# A minibinder on the helix and loop of CutA

The surface this binder covers on the divalent-cation tolerance protein CutA consists mostly of one helix and the loop that follows it. Small, largely nonpolar side chains line the middle of the helix, while its far end and the loop carry acidic ones. The 92-residue minibinder lays its first two helices across this patch.

Target sequence: MLQVLTTTAQLEDAQRIAERLVADRLAACVQIEAPIRSLYRWDNQVQDDTEYRLTAKTTRDRFPTLCACLEEIHPYDVPEIIATLVIAGSPAYLQWVAEQVSE

Starting binder sequence: SERLRRIEEAIRIYSIARRMLQGGSYTMSKLERLLSYLDQIVGDDPEAQRLQAEAKEGRSDFKEGKIDEEAFLRVVERLLAKYEEMRRRANQ

Modelled complex:
């Protein structure tokens, strides 16, 4: 099982992305967090922006297609798309995730 | 089947590429990242591997300016049609 992280500047974009990923069975669920503060260097200046983090619960088999979907619908040219491996979880939950994305 | 799943995923990626090219709202970097996901999907199928080789050649030609966007769109449309034919055969 993977947790896939991405961020958007607008809540509306986060909602649109989450809805698409679940509807297309690319993720079993997508969690949208309360706004976060992102600090980074751009054009040799430190930026300080508000963003919304999405966490998608999915599988390794679905990851390339999930990424392809994000390339189409994500508002950023180079979006953050990173995955963390879930090394353990409750068997019922892990099975539910696999079932939601295999159809 | 695993082969049918891979075919359907390739169709999805090529369909996204077609929409990007038709809409004109993309960067070369975004298009290249999208198409690179096919490397993770193709698997062992010799027909899919041949189509992937054709796709890589067309991508290189487009990136180098040897063909224009309209010509590359036709390459993508041809590859998509080939995958759709593969899907029809796999379902029959």
């Amino acid at each position: 099982m993977l947790q896939v992280l991405t961020t958007t500047a607008q809540l509306e974009d986060a909602q649109r992305i989450a809805e698409r990923l679940v509807a297309d069975r690319l993720a079993a669920c997508v969690q949208i967090e309360a706004p976060i503060r992102s600090l980074y260097r751009w054009d040799n200046q430190v930026q300080d922006d508000t963003e919304y983090r999405l966490t998608a619960k999915t599988t390794r088999d679905r990851f390339p297609t999930l990424c392809a979907c994000l390339e189409e619908i994500h508002p950023y040219d180079v979006p953050e798309i990173i995955a963390t491996l879930v090394i353990a979880g409750s068997p019922a939950y892990l099975q539910w995730v696999a079932e939601q994305v295999s159809e | 089947s695993e082969r049918l799943r891979r075919i359907e995923e390739a169709i999805r990626i090529y369909s996204i590429a077609r929409r990007m090219l038709q809409g004109g709202s993309y960067t070369m970097s975004k298009l290249e990242r999208l198409l690179s996901y096919l490397d993770q999907i193709v698997g062992d199928d010799p027909e899919a591997q041949r189509l992937q080789a054709e796709a890589k050649e067309g991508r290189s030609d487009f990136k180098e300016g040897k063909i224009d966007e309209e010509a590359f769109l036709r390459v993508v449309e041809r590859l998509l049609a080939k995958y759709e034919e593969m899907r029809r055969r796999a379902n029959q």

All the structures here, and every shift in binding, come from computation and have not been checked by experiment.

At the start, the binder's Ile13, Ile16, Leu34 and Tyr37 surround target Ala68, and its Tyr37, Gln40 and Ile41 cover target Pro64. Toward the acidic end, binder Arg19 pairs with target Glu72, while binder Lys30 and Arg33 reach target Glu71 and Asp77. Each candidate is made from the working design, meaning the best so far, and is compared with it.

## The edges of the patch

The first candidate has arginine in place of Gly23, a position on binder helix 1 with no steady target contact. It is predicted to bind better and becomes the working design. Arg23 forms a salt bridge with target Glu72, so the likely benefit is a long, positive side chain reaching an acid that glycine cannot. Other contacts shift too: binder Arg5 pairs with target Asp61, and binder Lys30 loses its salt bridge to target Glu71.

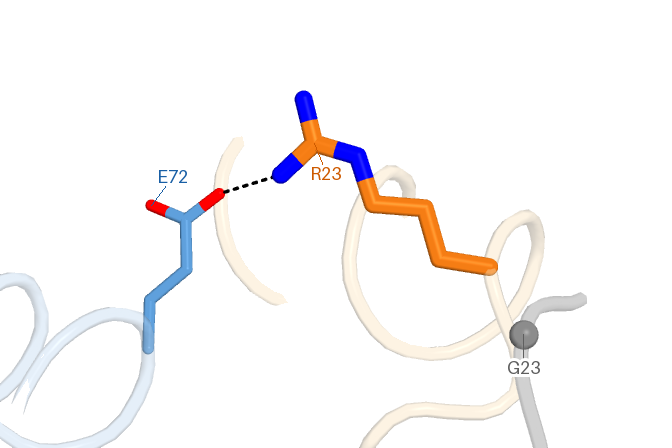
Arginine in place of binder Gly23 beside target Glu72, with the old side chain gray, the new one orange and the target residue blue. In every panel, a dashed line is a polar contact in that particular model; the text counts only contacts that most of the models share.

Next come alanine in place of Glu9 on helix 1 and methionine in place of Gln40 on helix 2. Glu9 has a salt bridge to target Arg62 and a hydrogen bond to target Thr65, while Gln40 rests against target Pro64. The modelled interface improves, and both changes are carried forward. Ala9 only grazes Thr65, but Met40 lies against target Phe63 as well as Pro64. A flexible, nonpolar side chain plausibly suits those rings, although the credit cannot be assigned to either change alone.

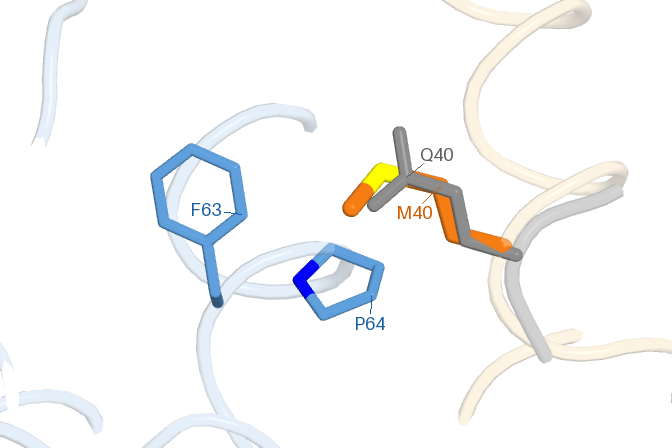
Methionine in place of binder Gln40, with target Phe63 and Pro64.

On helix 2, valine goes in place of Arg33, which touches target Glu71 and Val78, forms a salt bridge with the former and hydrogen bonds to the backbone of target Asp77. Predicted binding is far worse. Val33 still touches Glu71 but makes none of the other contacts, which suggests that the position needs arginine's reach and polar tip.

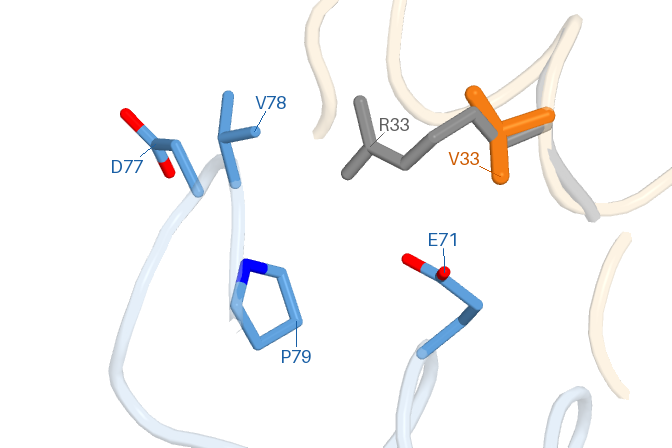
Valine in place of binder Arg33, with target Glu71, Asp77, Val78 and Pro79.

## The central face and the helices behind it

One candidate combines glutamine in place of Ile16 on helix 1 with arginine in place of Tyr37 on helix 2. Ile16 sits against target Ala68 and Glu72. Tyr37 covers target Cys67, Ala68 and Glu71 and hydrogen bonds to that glutamate. The modelled interface deteriorates sharply, and the binder can no longer be placed reliably. Both changes bring polar groups to the nonpolar area around Ala68, a likely cost, but this pair cannot show how much each contributes.

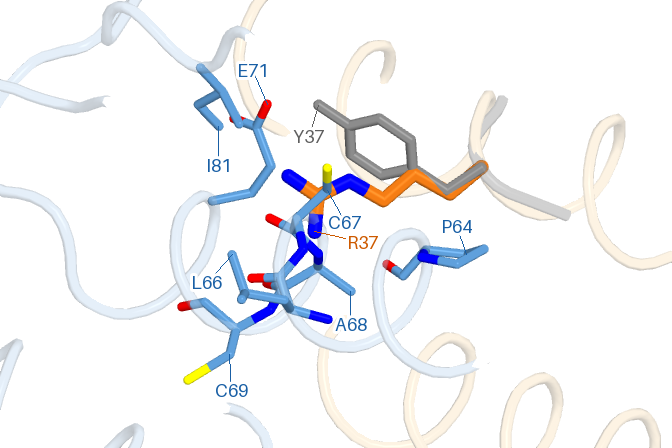
Arginine in place of binder Tyr37, laid onto the working design's pose near target Cys67, Ala68 and Glu71.

On helix 3, tyrosine takes the place of Lys56, which has no steady contact with CutA. Predicted binding is about the same, and the change is not kept. Tyr56 also stays clear of the target, which probably explains the indifference. Elsewhere, the model shows binder Arg23 paired with target Glu72, and binder Lys30 loses its hydrogen bond to the backbone of target Asp77.

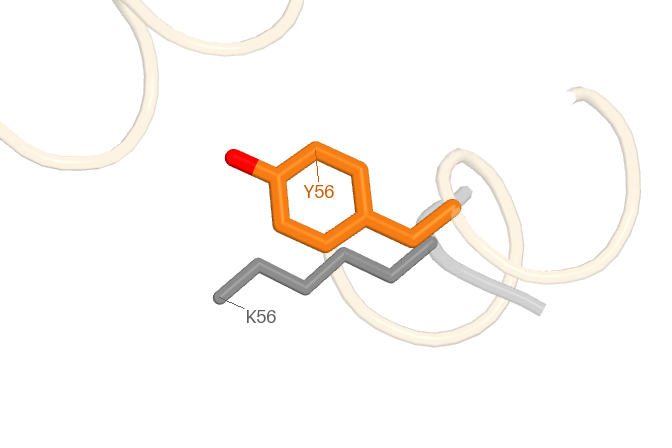
Tyrosine in place of binder Lys56, with no target residue near enough to draw.

Another candidate carries alanine in place of Ile16 and glutamine in place of Tyr37. Both original residues touch target Ala68, with Ile16 extending to target Glu72 and Tyr37 to target Cys67 and Glu71. It is predicted to bind far worse, and no dependable arrangement of the complex emerges. The loss of nonpolar surface at the centre is a reasonable explanation, though the two effects cannot be separated.

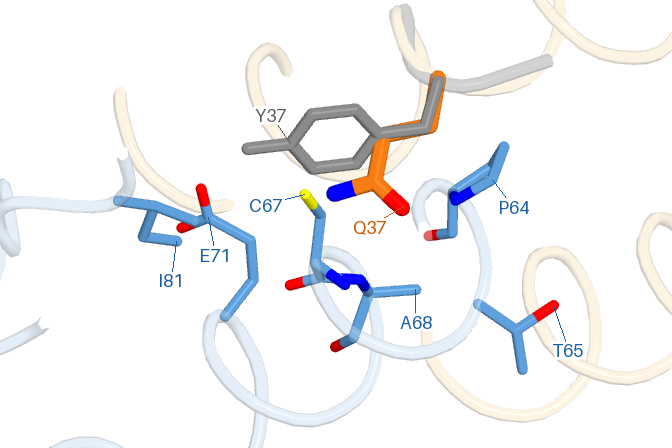
Glutamine in place of binder Tyr37, laid onto the working design's pose near target Pro64, Cys67, Ala68 and Glu71.

## The two ends of the target helix

Valine in place of Ala9 enlarges a binder side chain that just brushes target Thr65. This candidate is predicted to bind worse, so alanine stays. Val9 makes only glancing contact with target Pro64 and Thr65, and binder Arg5 comes to rest against target Asp61. These contacts do not explain the loss. One possibility is that valine, branched close to the backbone, suits the helix less well than alanine.

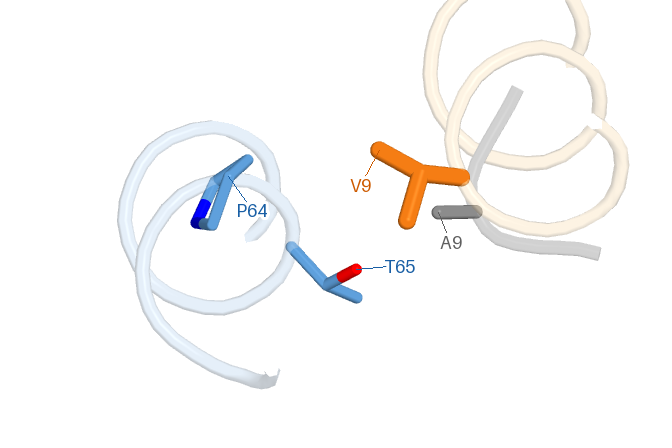
Valine in place of binder Ala9, with target Pro64 and Thr65.

Helix 2 then receives threonine in place of Lys30 and tyrosine in place of Leu34. Lys30 lies against target Glu71 and Asp77, forms a salt bridge with Glu71, and hydrogen bonds to the target backbone at Glu71, Tyr76 and Asp77. Leu34 touches target Ala68. The modelled interface deteriorates greatly, leaving the binder's position uncertain. Threonine is probably too short to replace lysine's bonds, and tyrosine may crowd Ala68; either could be responsible.

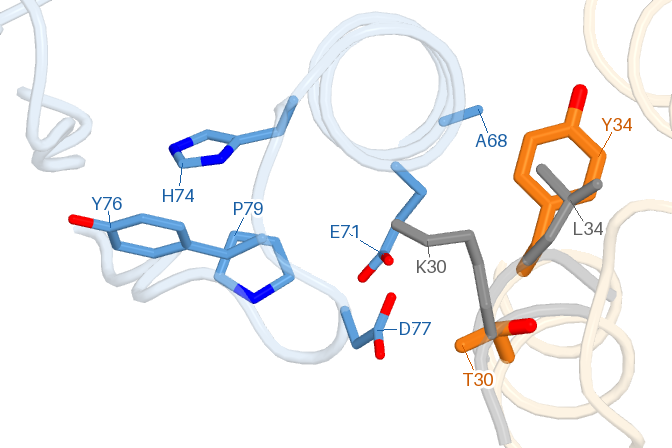
Threonine in place of binder Lys30 and tyrosine in place of binder Leu34, with target Ala68, Glu71, Tyr76 and Asp77.

Methionine in place of Arg33 alters the binder residue that links target Glu71 to the target loop at Asp77 and Val78. The prediction is for far worse binding, with no trustworthy placement from which to read contacts. Methionine is long and flexible but uncharged. Taken with the valine result, this suggests that length cannot make up for arginine's charge and hydrogen bonding.

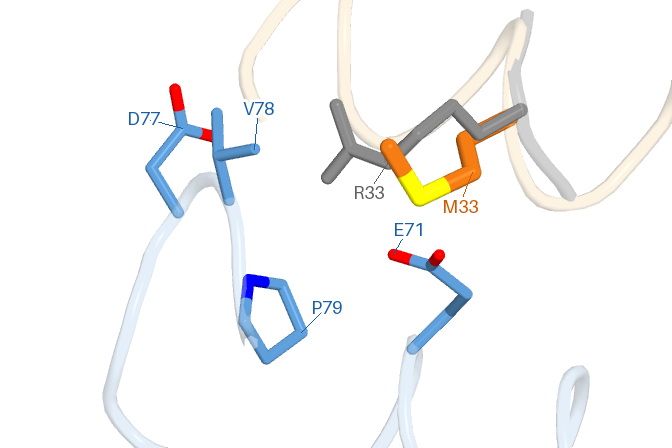
Methionine in place of binder Arg33, laid onto the working design's pose near target Glu71, Asp77 and Val78.

## Around target Ala68 and Glu71

Arginine in place of Tyr37 now comes with arginine in place of Glu69 on binder helix 4. The tyrosine lies across target Cys67, Ala68 and Glu71, whereas Glu69 has no lasting target contact. This pair is predicted to bind far worse, and the model does not settle on a bound arrangement. Its location makes position 37 the likelier cause, though this candidate does not isolate it.

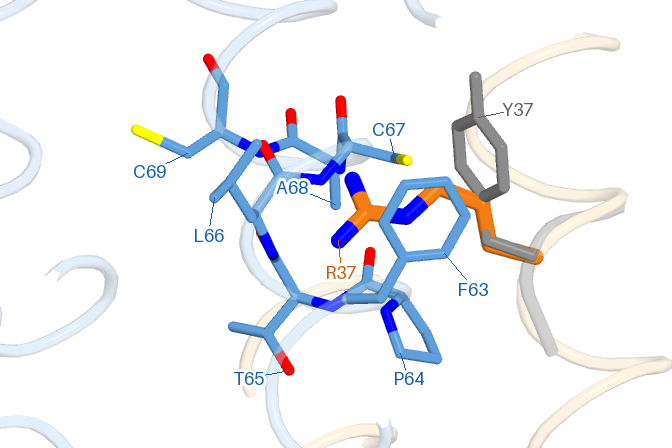
Arginine in place of binder Tyr37, laid onto the working design's pose near target Pro64, Cys67 and Ala68.

A single change puts phenylalanine in place of Lys30, whose amino group engages target Glu71 and the backbone of the adjoining loop. The modelled interface deteriorates severely, and the binder's placement is unreliable. A phenyl ring has no charge and cannot donate hydrogen bonds, so it is probably a poor match for this oxygen-rich corner.

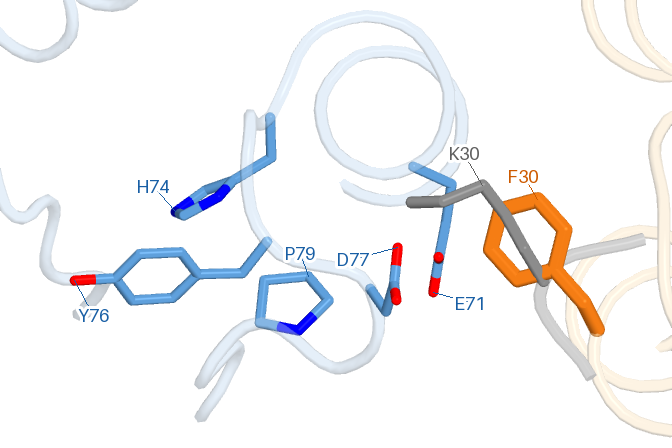
Phenylalanine in place of binder Lys30, with target Glu71, His74, Tyr76 and Asp77.

Glutamine in place of Ile16 is next tried alone, where the isoleucine meets target Ala68 and Glu72. Binding is predicted to be far worse. Gln16 still touches Ala68 and even hydrogen bonds to its backbone, but the Glu72 contact goes, and binder Thr27 and Lys30 lose hydrogen bonds to the target loop. The new bond apparently does not repay the loss of isoleucine's nonpolar fit, which may also help seat the rest of the binder.

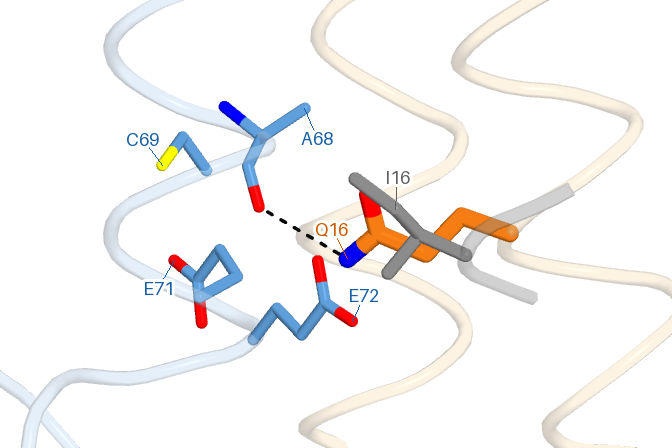
Glutamine in place of binder Ile16, with target Ala68, Cys69, Glu71 and Glu72.

Arginine in place of Tyr37 is also tried alone, at the position covering target Cys67, Ala68 and Glu71. It is predicted to bind far worse, with no well-defined complex. This change is therefore enough for a large loss without either earlier partner. Although arginine might in principle pair with Glu71, the site seems to need a broad ring lying on the target helix.

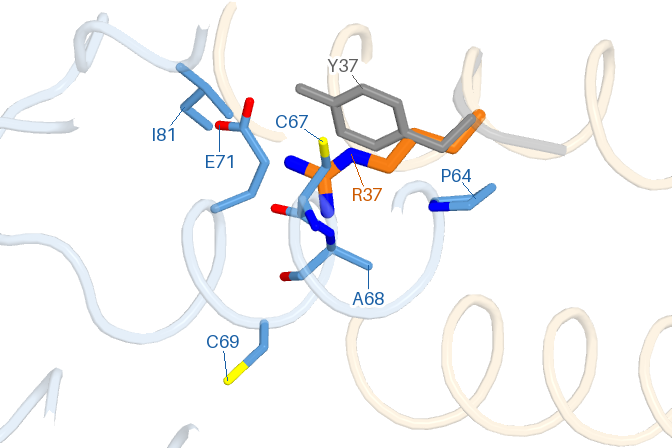
Arginine in place of binder Tyr37, laid onto the working design's pose near target Pro64, Cys67, Ala68 and Glu71.

## The supporting helices and the target loop

On binder helix 4, alanine goes in place of Arg74, which makes no steady contact with the target. The modelled interface is essentially unchanged, and the working design keeps its arginine. Ala74 does not engage CutA either, consistent with a position that matters little to recognition. Binder Lys30 loses its close packing with target Glu71, at no evident cost.

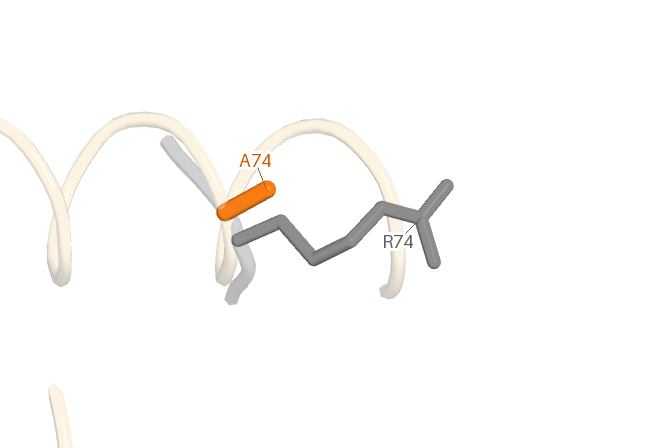
Alanine in place of binder Arg74, with no target residue near enough to draw.

The following candidate has lysine in place of Thr27, in the loop between binder helices 1 and 2, and valine in place of Lys30. Thr27 touches and hydrogen bonds to target Asp77, while Lys30 holds target Glu71 and the loop backbone. Predicted binding falls a long way. Lys27 forms a salt bridge with Asp77, but Val30 scarcely reaches Glu71 or Asp77, and binder Arg33 loses contact with target Val78. A nearby positive charge seems not to substitute for Lys30, although Lys27 could carry a cost of its own.

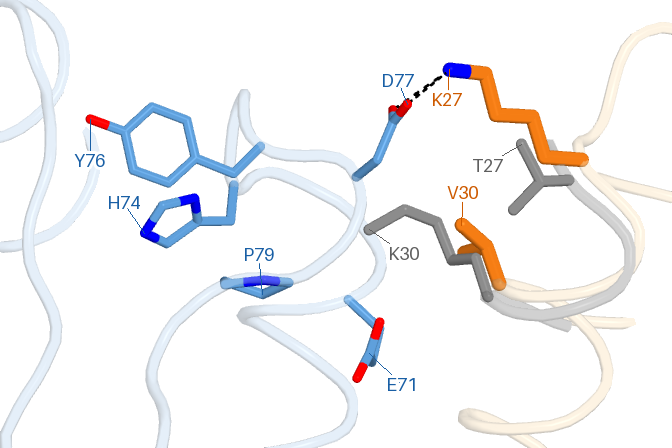
Lysine in place of binder Thr27 and valine in place of binder Lys30, with target Glu71, Tyr76 and Asp77.

On binder helix 3, phenylalanine takes the place of Arg59, another residue without steady target contact. The candidate is predicted to bind better and becomes the working design. Phe59 makes no steady contact itself, but binder Ile13 now meets target Pro64 and Thr65. Binder Arg12 moves away from the like charge of target Arg20 and trades its salt bridge with target Asp24 for a hydrogen bond to that residue's backbone. Binder Thr27 loses its hydrogen bond to target Asp77. A small adjustment of the helical bundle could be at work, but the contacts give no direct explanation.

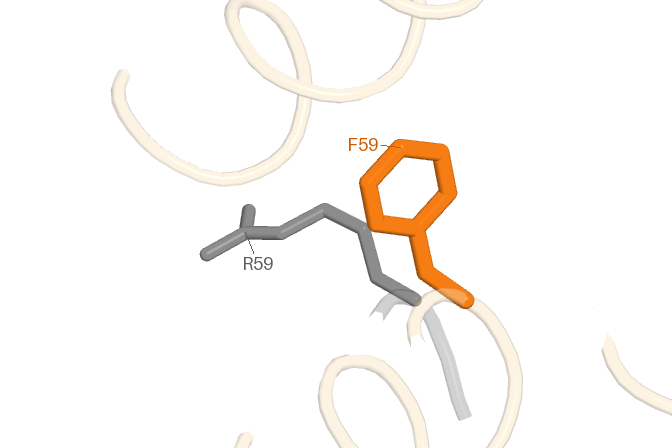
Phenylalanine in place of binder Arg59, with no target residue near enough to draw.

## Along the target's glutamates

Aspartate goes in place of Tyr37, which in this working design spans target Pro64, Cys67, Ala68 and Glu71 and hydrogen bonds to the glutamate. The modelled interface deteriorates drastically, and the binder finds no convincing position. Aspartate would cover little of that surface and would bring negative charge near Glu71. Since arginine also fares badly here, the missing ring is the likely common cause.

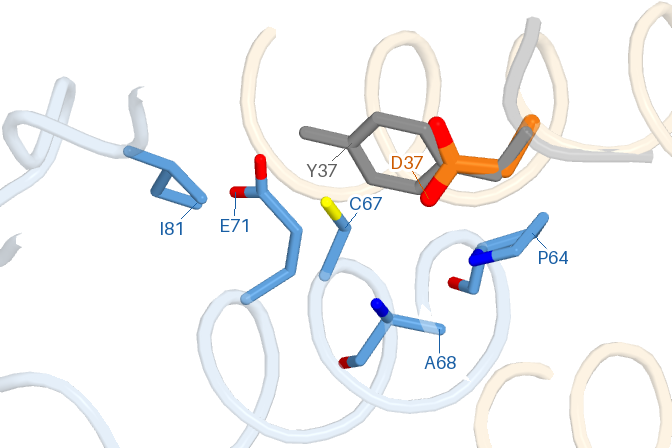
Aspartate in place of binder Tyr37, laid onto the working design's pose near target Pro64, Cys67, Ala68 and Glu71.

Tyrosine takes the place of Lys30, which now hydrogen bonds to the backbone of target Glu71 and leans on target Asp77. Far worse binding is predicted, and the geometry of the complex is left in doubt. Tyrosine offers a hydroxyl that phenylalanine lacks, yet neither ring serves, which points to a preference for a slender, positively charged side chain.

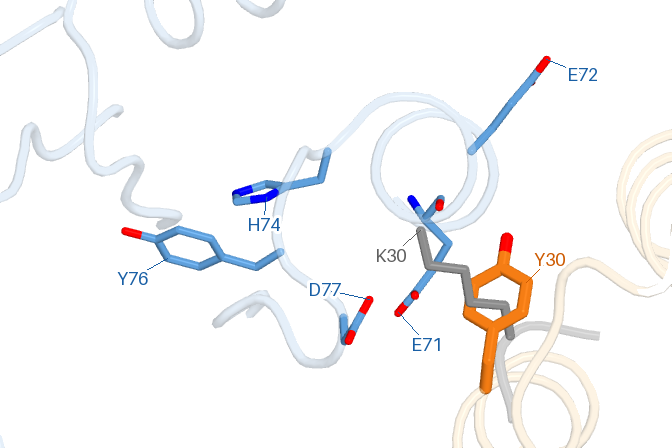
Tyrosine in place of binder Lys30, with target Glu71, His74, Tyr76 and Asp77.

On helix 1, histidine goes in place of Met20, which lies along target Glu72. This candidate is predicted to bind far worse. His20 only skims target Glu71 and Glu72, binder Ile13 loses its contacts with target Pro64 and Thr65, and binder Arg12 returns to its earlier arrangement near target Arg20 and Asp24. The stiffer, more polar ring may fail to follow the surface as methionine does, with effects along the helix.

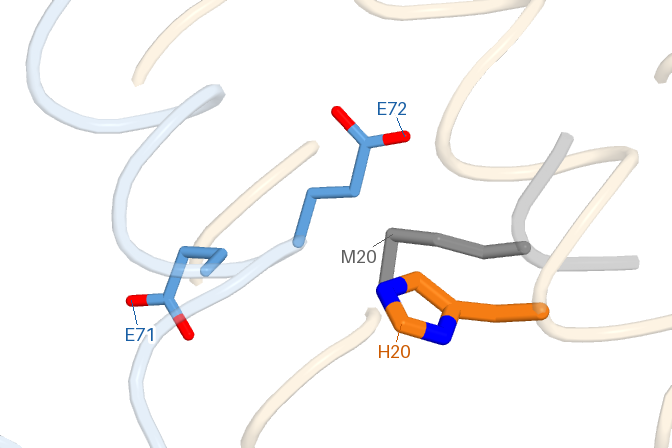
Histidine in place of binder Met20, with target Glu71 and Glu72.

## The whole interface

The best design overall has alanine in place of Glu9, arginine in place of Gly23, methionine in place of Gln40 and phenylalanine in place of Arg59. It is predicted to bind far better than the start, and its interface is modelled with confidence.

Final binder sequence: SERLRRIEAAIRIYSIARRMLQRGSYTMSKLERLLSYLDMIVGDDPEAQRLQAEAKEGFSDFKEGKIDEEAFLRVVERLLAKYEEMRRRANQ

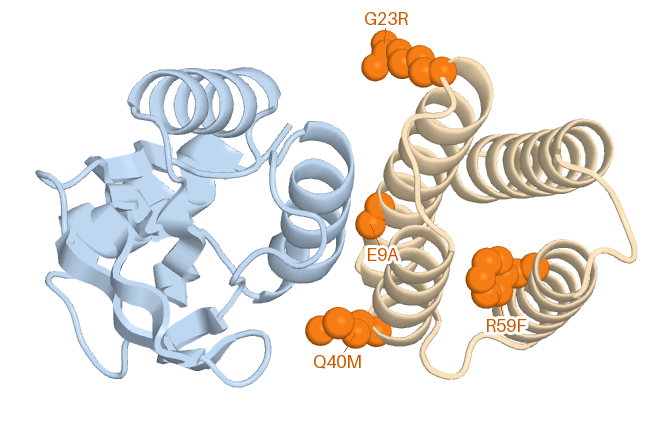
The whole final complex, with the target pale blue, the binder pale orange and the side chains that differ from the start as orange spheres.

The predictions favor a nonpolar centre over target Pro64 and Ala68. The binder supplies it with an aromatic ring at Tyr37 and an aliphatic side chain at Ile16, supported by Ile13, Leu34 and Ile41 and flanked by the flexible Met20. Methionine at binder position 40 and alanine at 9 are favored as a pair. Phenylalanine at 59 is favored too, apparently through an indirect effect.

At the acidic end, the predictions favor long, positive side chains: binder Arg23 alongside Arg19 at target Glu72, and binder Lys30 and Arg33 at target Glu71 and the loop around Asp77, where they also hydrogen bond to the backbone. On the binder, they argue against charged replacements for Tyr37, a polar side chain at 16, histidine at 20, valine at 9, aromatic rings at 30 and nonpolar side chains at 33.